User: The target is Arabidopsis RNA polymerase II C-terminal domain phosphatase-like 3 (CPL3): FASQKLSLVLDIDHTLLNSAKFNEVESRHEEILRKKEEQDREKPYRHLFRFLHMGMWTKLRPGIWNFLEKASKLYELHLYTMGNKLYATEMAKLLDPKGVLFNGRVISKGDDGDPLDGDERVPKSKDLEGVMGMESSVVIIDDSVRVWPQHKMNLIAVERYLYFPCSRRQFGLLGPSLLEL

The starting nanobody is: EVQLVESGGGLVQPGGSLTLSCAASGFTFSDYWLAWYRQAPGKKRELVAGIYSGGSTVYMDSVKGRFTISRDNAKNSVYLQMNSLRAEDTAVYYCARVESPYGEGFTDYWGQGTLVTVSS

The two are predicted to dock like this:
């Protein structure tokens, strides 16, 4: 018998990583980012990426590579984002370059909604409907509690990861971002 | 006001071609990702092709090699060239703008759709 694993549902943004479009980054910060990205390329595990084809920067949360390796031994991993499918696919490839962690278990909600229904143009919450396995054996890691109205007992809420200044402003936070420290 | 207006749909025989167009207005077109989606009767809407702000493209597997998405930032337009059409390509096709691809982001504006029917 293969060992039975619990399911681990991982949010992407502000949980595992932080992304910013090029036009959301000020010129002074872009200079800093380019230098950091060059230095990061020399490390065995990269954490800072400049994606010209998508027009964005992505910074991975410290410790993510070790976390994913260990979690994959204990859990069947799922990515679950309120972002759109194009982005979710790119981030899944980034986090799983060998294709051995998620095996297509990537759920994106940002493309959902009825174009003819104004109230449902934008999805507002996550649920476990698309996650295989028993609901009682699912663990959720997410920075946002409010997007899980029905599964709070399964949720491990984590501190929001905000690397870019624009991300801090998005949440109305004062003071420097991690990039600025 | 943001507007996306699709055109170019119609009836076509299997193996035929169509070009869908989407004219955009009300926003800085070059800053956004654009996409084509389709919805067949009784089915969930699905992504067909996307084009990033940097110009790179992504396709669902079933249309790869047959469909080409492109954008003309000077004309604020995105296109879907559909070749070698099959009956299963019959759907309403929607042009879409991606407001924010990440976080609590979403595809936020949709055109009204253009019907493509592939039938003998």
């Amino acid at each position: 018998f293969a060992s039975q694993k619990l399911s681990l549902v991982l949010d992407i943004d502000h949980t595992l990583l932080n992304s910013a479009k090029f036009n959301e980054v000020e010129s002074r910060h872009e200079e800093i980012l380019r230098k950091k990205e060059e230095q990061d390329r020399e490390k065995p595990y990269r954490h800072l990426f400049r994606f010209l084809h998508m027009g964005m920067w992505t910074k991975l949360r410290p410790g993510i590579w070790n976390f994913l390796e260990k979690a994959s031994k204990l859990y069947e991993l799922h990515l679950y984002t309120m972002g759109n499918k194009l982005y979710a696919t790119e981030m899944a490839k980034l986090l799983d370059p060998k294709g051995v962690l998620f095996n297509g278990r990537v759920i994106s909600k940002g493309d959902d909604g009825d174009p003819l229904d104004g109230d449902e143009r934008v999805p507002k919450s996550k649920d476990l409907e698309g996650v295989m396995g028993m609901e009682s054996s699912v663990v959720i890691i997410d920075d946002s509690v409010r997007v899980w109205p029905q599964h709070k007992m399964n949720l491990i809420a984590v501190e929001r990861y905000l690397y870019f200044p624009c991300s801090r402003r998005q949440f109305g936070l004062l003071g420097p971002s991690l990039l600025e420290l | 006001e943001v507007q996306l207006v699709e055109s170019g749909g119609g009836l076509v025989q299997p193996g035929g071609s169509l070009t869908l167009s989407c004219a955009a207005s009300g926003f800085t077109f070059s800053d956004y990702w654009l996409a084509w989606y389709r919805q067949a009767p009784g089915k969930k809407r699905e992504l067909v092709a996307g084009i990033y702000s940097g110009g790179s493209t992504v396709y669902m597997d079933s249309v790869k090699g047959r469909f080409t998405i492109s954008r003309d930032n000077a004309k604020n337009s995105v296109y879907l060239q559909m070749n070698s059409l099959r009956a299963e390509d019959t759907a309403v096709y929607y042009c879409a703008r991606v407001e924010s691809p990440y976080g609590e982001g979403f595809t936020d504006y949709w055109g009204q759709g253009t019907l493509v029917t592939v039938s003998s």

Where do they meet?

Model: All structures and binding effects here are computed predictions, not measurements. Numbering is sequential along each chain, without an antibody scheme.

Binder W33 and Y52 cover a largely hydrophobic patch around target M54 and L86. CDR3 reaches target K21, E24 and Y87, while framework Y37, R45, Y94 and W110 meet the target loop from D111 to P115.

User: Is binding enhanced by the S100Y, P101S mutant?

Model: No, predicted binding is diminished. In CDR3, S100 has no stable partner, whereas Y100 lies against target S19, K21, M56 and Y87. However, S101 gives up proline's packing on target Y87, and binder D31 loses its hydrogen bond to target N23. These losses may outweigh the gains.

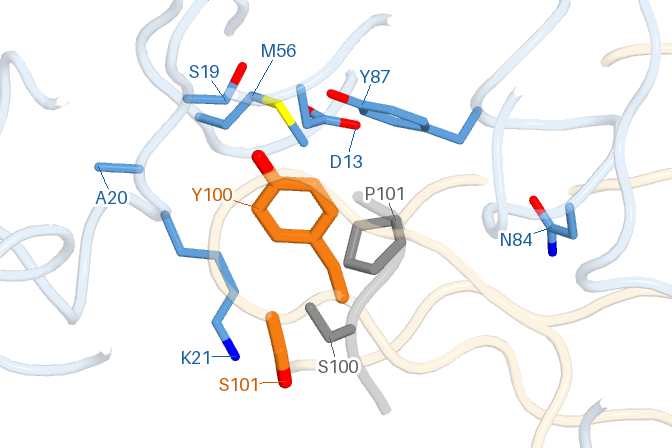
S100Y and P101S near target K21, M56 and Y87, with old side chains gray, new ones orange and target residues blue. The close-ups each come from a single predicted structure, whose polar contacts are dashed; the text follows the consensus of the predictions, so the two can differ.

User: Does the G54N, Y109D mutant hold on more tightly?

Model: Seemingly not; its modelled grip loosens. CDR2's N54 rests on target H53, which glycine only grazes, and CDR3's D109 trades packing on target R121 for a salt bridge. But the pose shifts, and binder D31 and S53 lose hydrogen bonds, possibly explaining the decline.

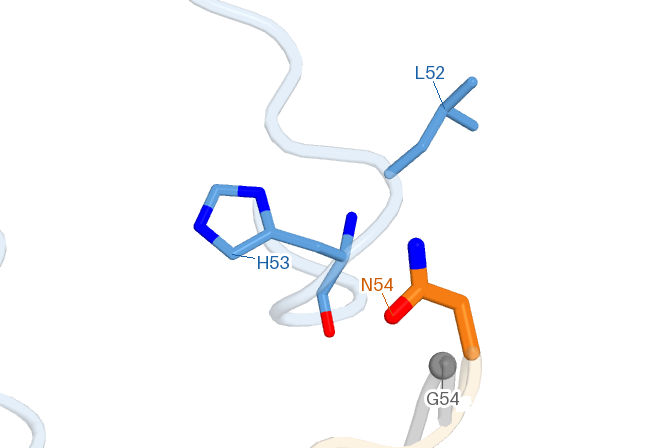
G54N beside target L52 and H53.

User: Do V98I, P101S and G105S do anything to binding at all?

Model: Not really, they're predicted to be neutral. In CDR3, I98 adds contact with target L86, and S105 touches target Y87 and forms a backbone hydrogen bond with N84. Losing proline's contact with Y87 may offset this.

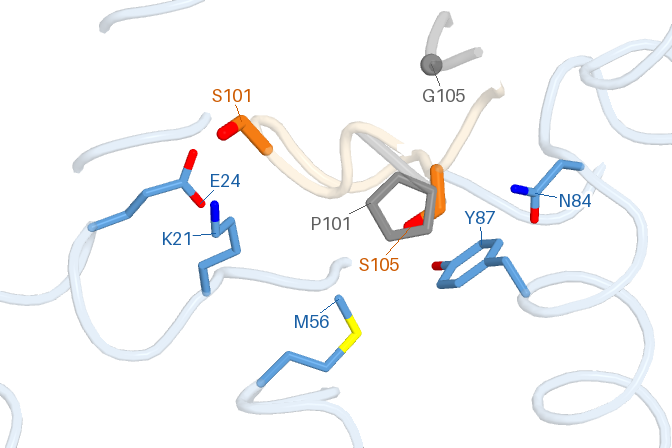
G105S and P101S near target K21, N84 and Y87, with the old binder overlaid on the new pose.

User: After V58Y and P101N, does the nanobody bind more or less avidly?

Model: More avidly, the prediction suggests, making this the running best. In CDR2, Y58 keeps valine's contact with target L86 and extends to T89. N101 leaves target Y87 to hydrogen-bond with K21 and touch E24. Either the ring's reach or the amide's polarity could be helping.

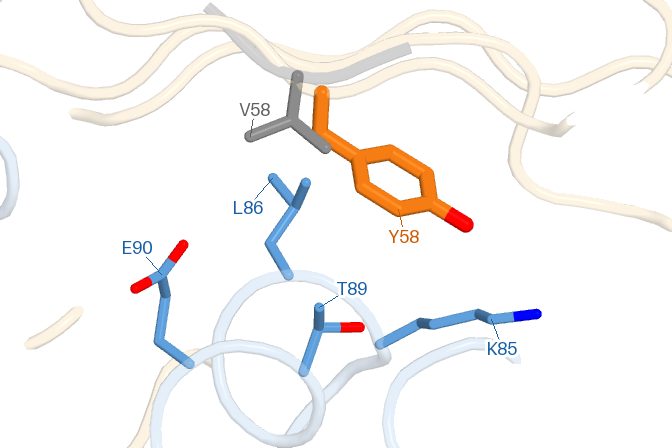
V58Y beside target L86 and T89.

User: Is the N101S, Y102W, F106Y mutant bad news for binding?

Model: No, it's predicted to be slightly good news, and becomes the running best. S101 loses the hydrogen bond to target K21. W102, like the running best's tyrosine, touches target Q170 and bonds through its backbone to E24. Y106 keeps target V122 but loses M82 and G83. These contacts don't explain the gain.

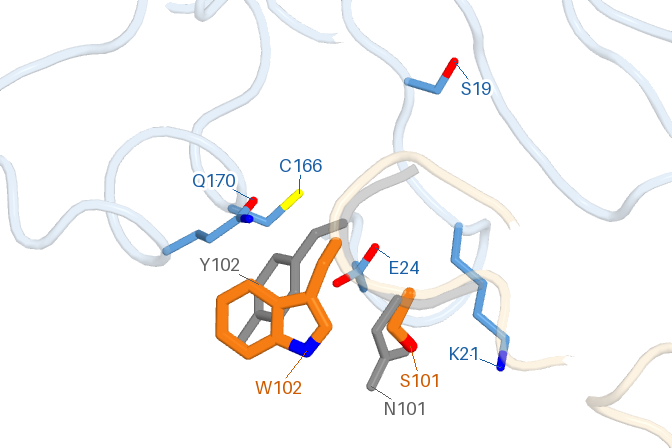
Y102W and N101S near target K21, E24 and Q170.

User: How does the W102K, E104L mutant fare compared with the running best?

Model: About equally, by prediction. K102 keeps tryptophan's contacts and adds a salt bridge to target E24. L104 rests against target D13, removing a nearby like charge, but loses glutamate's contact with Y87. The apparently better charge match brings no net benefit.

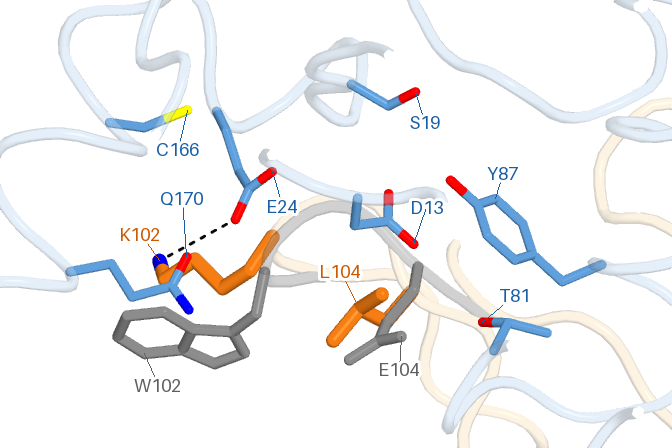
W102K and E104L near target D13, E24 and Y87.

User: Is binding enhanced by S53T with W102Y?

Model: No, predicted binding is essentially unaltered. CDR2's T53 retains a hydroxyl and the hydrogen bond to target M54's backbone, while Y102 preserves the contacts with target E24 and Q170.

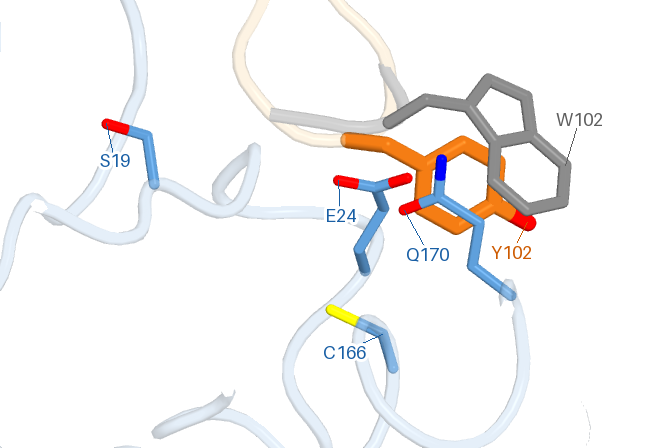
W102Y beside target E24 and Q170.

User: Does the Y52N, W102Y, G103H, E104Q mutant hold on more tightly?

Model: Seemingly not; its predicted grip loosens greatly. No reliable pose emerges, so the new contacts are unknown. In the running best, Y52 nestles among target H53, M54, L86 and E90, G103's backbone bonds to target Y87, and E104 touches that same ring. Removing Y52's ring or crowding the glycine position could be costly, but neither mutation is isolated.

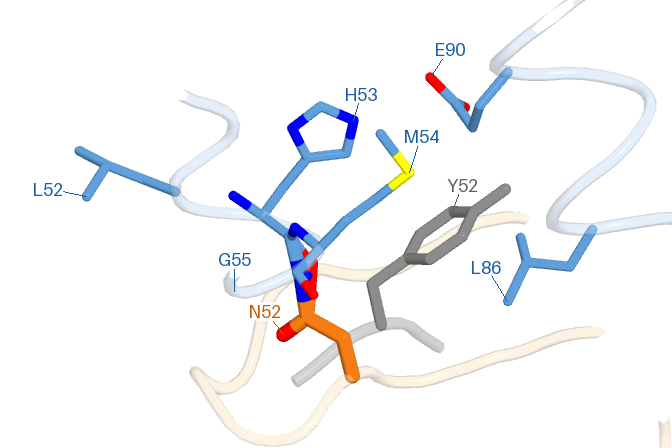
Y52N among target H53, M54, L86 and E90.

User: Do S56N, M60D, S100T and W102Y do anything to binding?

Model: Yes, they strengthen predicted binding, giving a new running best. Binder N56 still touches target H53, T100 still touches M56, and Y102 keeps E24 and Q170. Framework D60 just brushes target K85, where methionine has no stable contact, and binder E104 now touches target D13. Attraction between D60 and K85 might contribute, but the contacts offer no clear explanation.

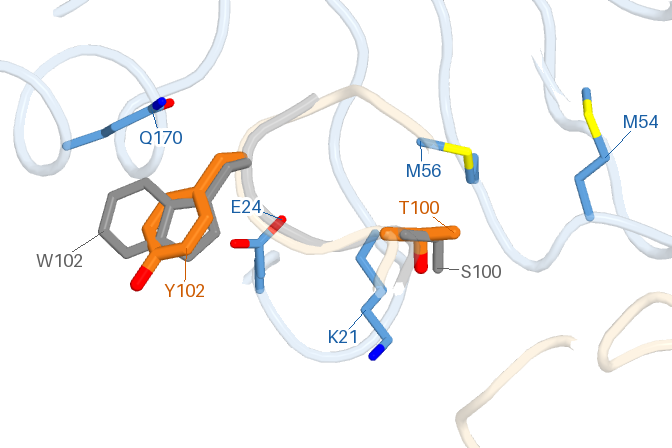
W102Y and S100T near target E24, M56 and Q170.

User: After N56S, S101P and Y109V, is binding more or less avid?

Model: Apparently neither; computed binding looks unchanged. S56 still meets target H53, position 101 only skims target K21 and E24, and position 109 has no lasting partner either way. Elsewhere, gains such as binder E104's hydrogen bond to target G83 may balance losses such as binder E99's salt bridge to target K21.

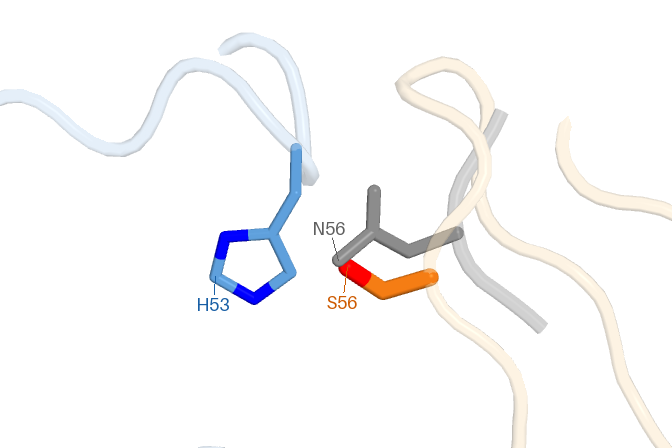
N56S beside target H53.

User: Is Y58W with Y102F bad news for binding?

Model: Neither good nor bad, according to the prediction. W58 adds target K85 to tyrosine's contacts with L86 and T89. F102 keeps target Q170 and the bond to E24, which uses the binder's backbone and so needs no hydroxyl.

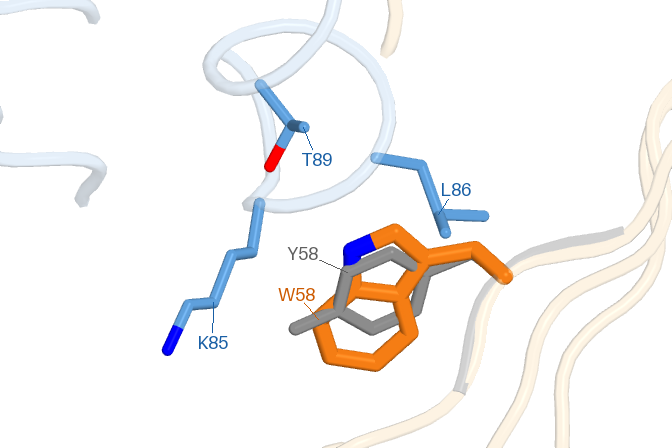
Y58W beside target K85, L86 and T89.

User: How does the N56S, Y58W, Y109V mutant fare against the running best?

Model: It is predicted to fare about equally. W58 again reaches target K85, S56 keeps target H53, and V109, like the tyrosine it replaces, makes no persistent contact.

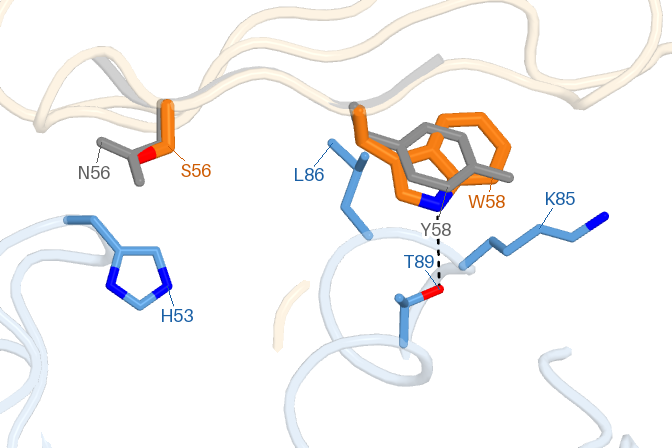
Y58W and N56S near target H53, K85, L86 and T89.

User: Is binding enhanced by Y58W alone?

Model: No, modelled binding is essentially unaltered. Tryptophan adds contact with target K85 and a hydrogen bond to T89, while binder Y102 loses its backbone bond to target E24. Tyrosine may already cover the useful part of this surface.

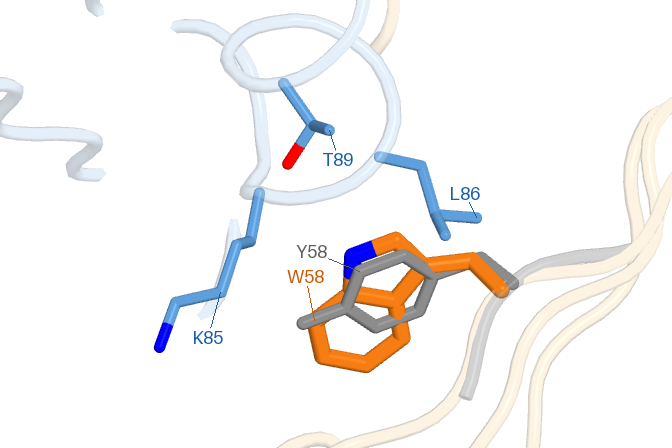
Y58W near target K85, L86 and T89.

User: Does the Y102F mutant hold on more tightly?

Model: Seemingly not; its expected grip stays similar. F102 preserves the contacts with target E24 and Q170, suggesting that tyrosine's hydroxyl is dispensable here.

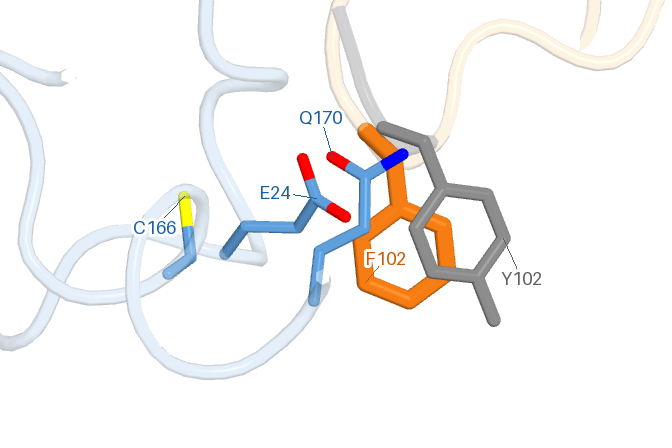
Y102F near target E24, C166 and Q170.

User: Which design is best overall?

Model: The one carrying S56N, V58Y, M60D, S100T, P101S and F106Y, with position 102 back to tyrosine. It is predicted to bind far better than the start, with a confidently modelled interface.

Its sequence is: EVQLVESGGGLVQPGGSLTLSCAASGFTFSDYWLAWYRQAPGKKRELVAGIYSGGNTYYDDSVKGRFTISRDNAKNSVYLQMNSLRAEDTAVYYCARVETSYGEGYTDYWGQGTLVTVSS

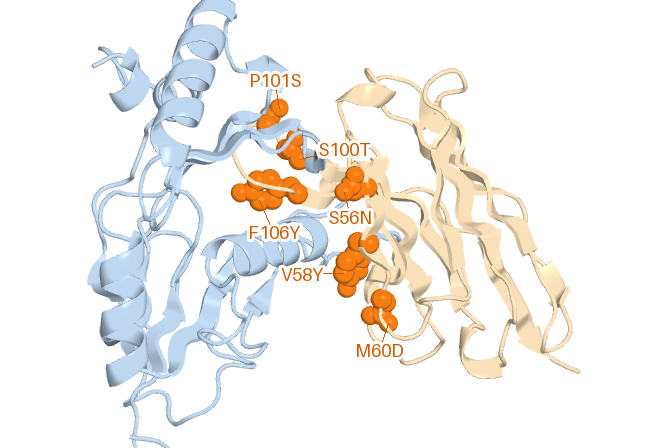
The final complex, with the target pale blue, the binder pale orange and side chains that differ from the start as orange spheres.

User: What does this target want from a binder?

Model: The predictions favor aromatic binder residues on the patch around target M54 and L86: W33, Y52, which also hydrogen-bonds to target E90, and tyrosine or tryptophan at 58. Framework Y37 and R45 supply hydrogen bonds to the loop containing target D111, while binder Y94 and W110 rest on target P115, though these positions go untested.

In CDR3, the favored design pairs E99 with target K21, sets T100 against target M56 and Y106 against target V122, and makes backbone hydrogen bonds from 102, 103 and 105. Position 102 accepts several aromatic side chains.

The combinations to avoid are S100Y with P101S, G54N with Y109D, and especially the one replacing Y52 and G103 alongside 102 and 104. An added contact or salt bridge does not guarantee better predicted binding, so check what the rest of the interface gives up.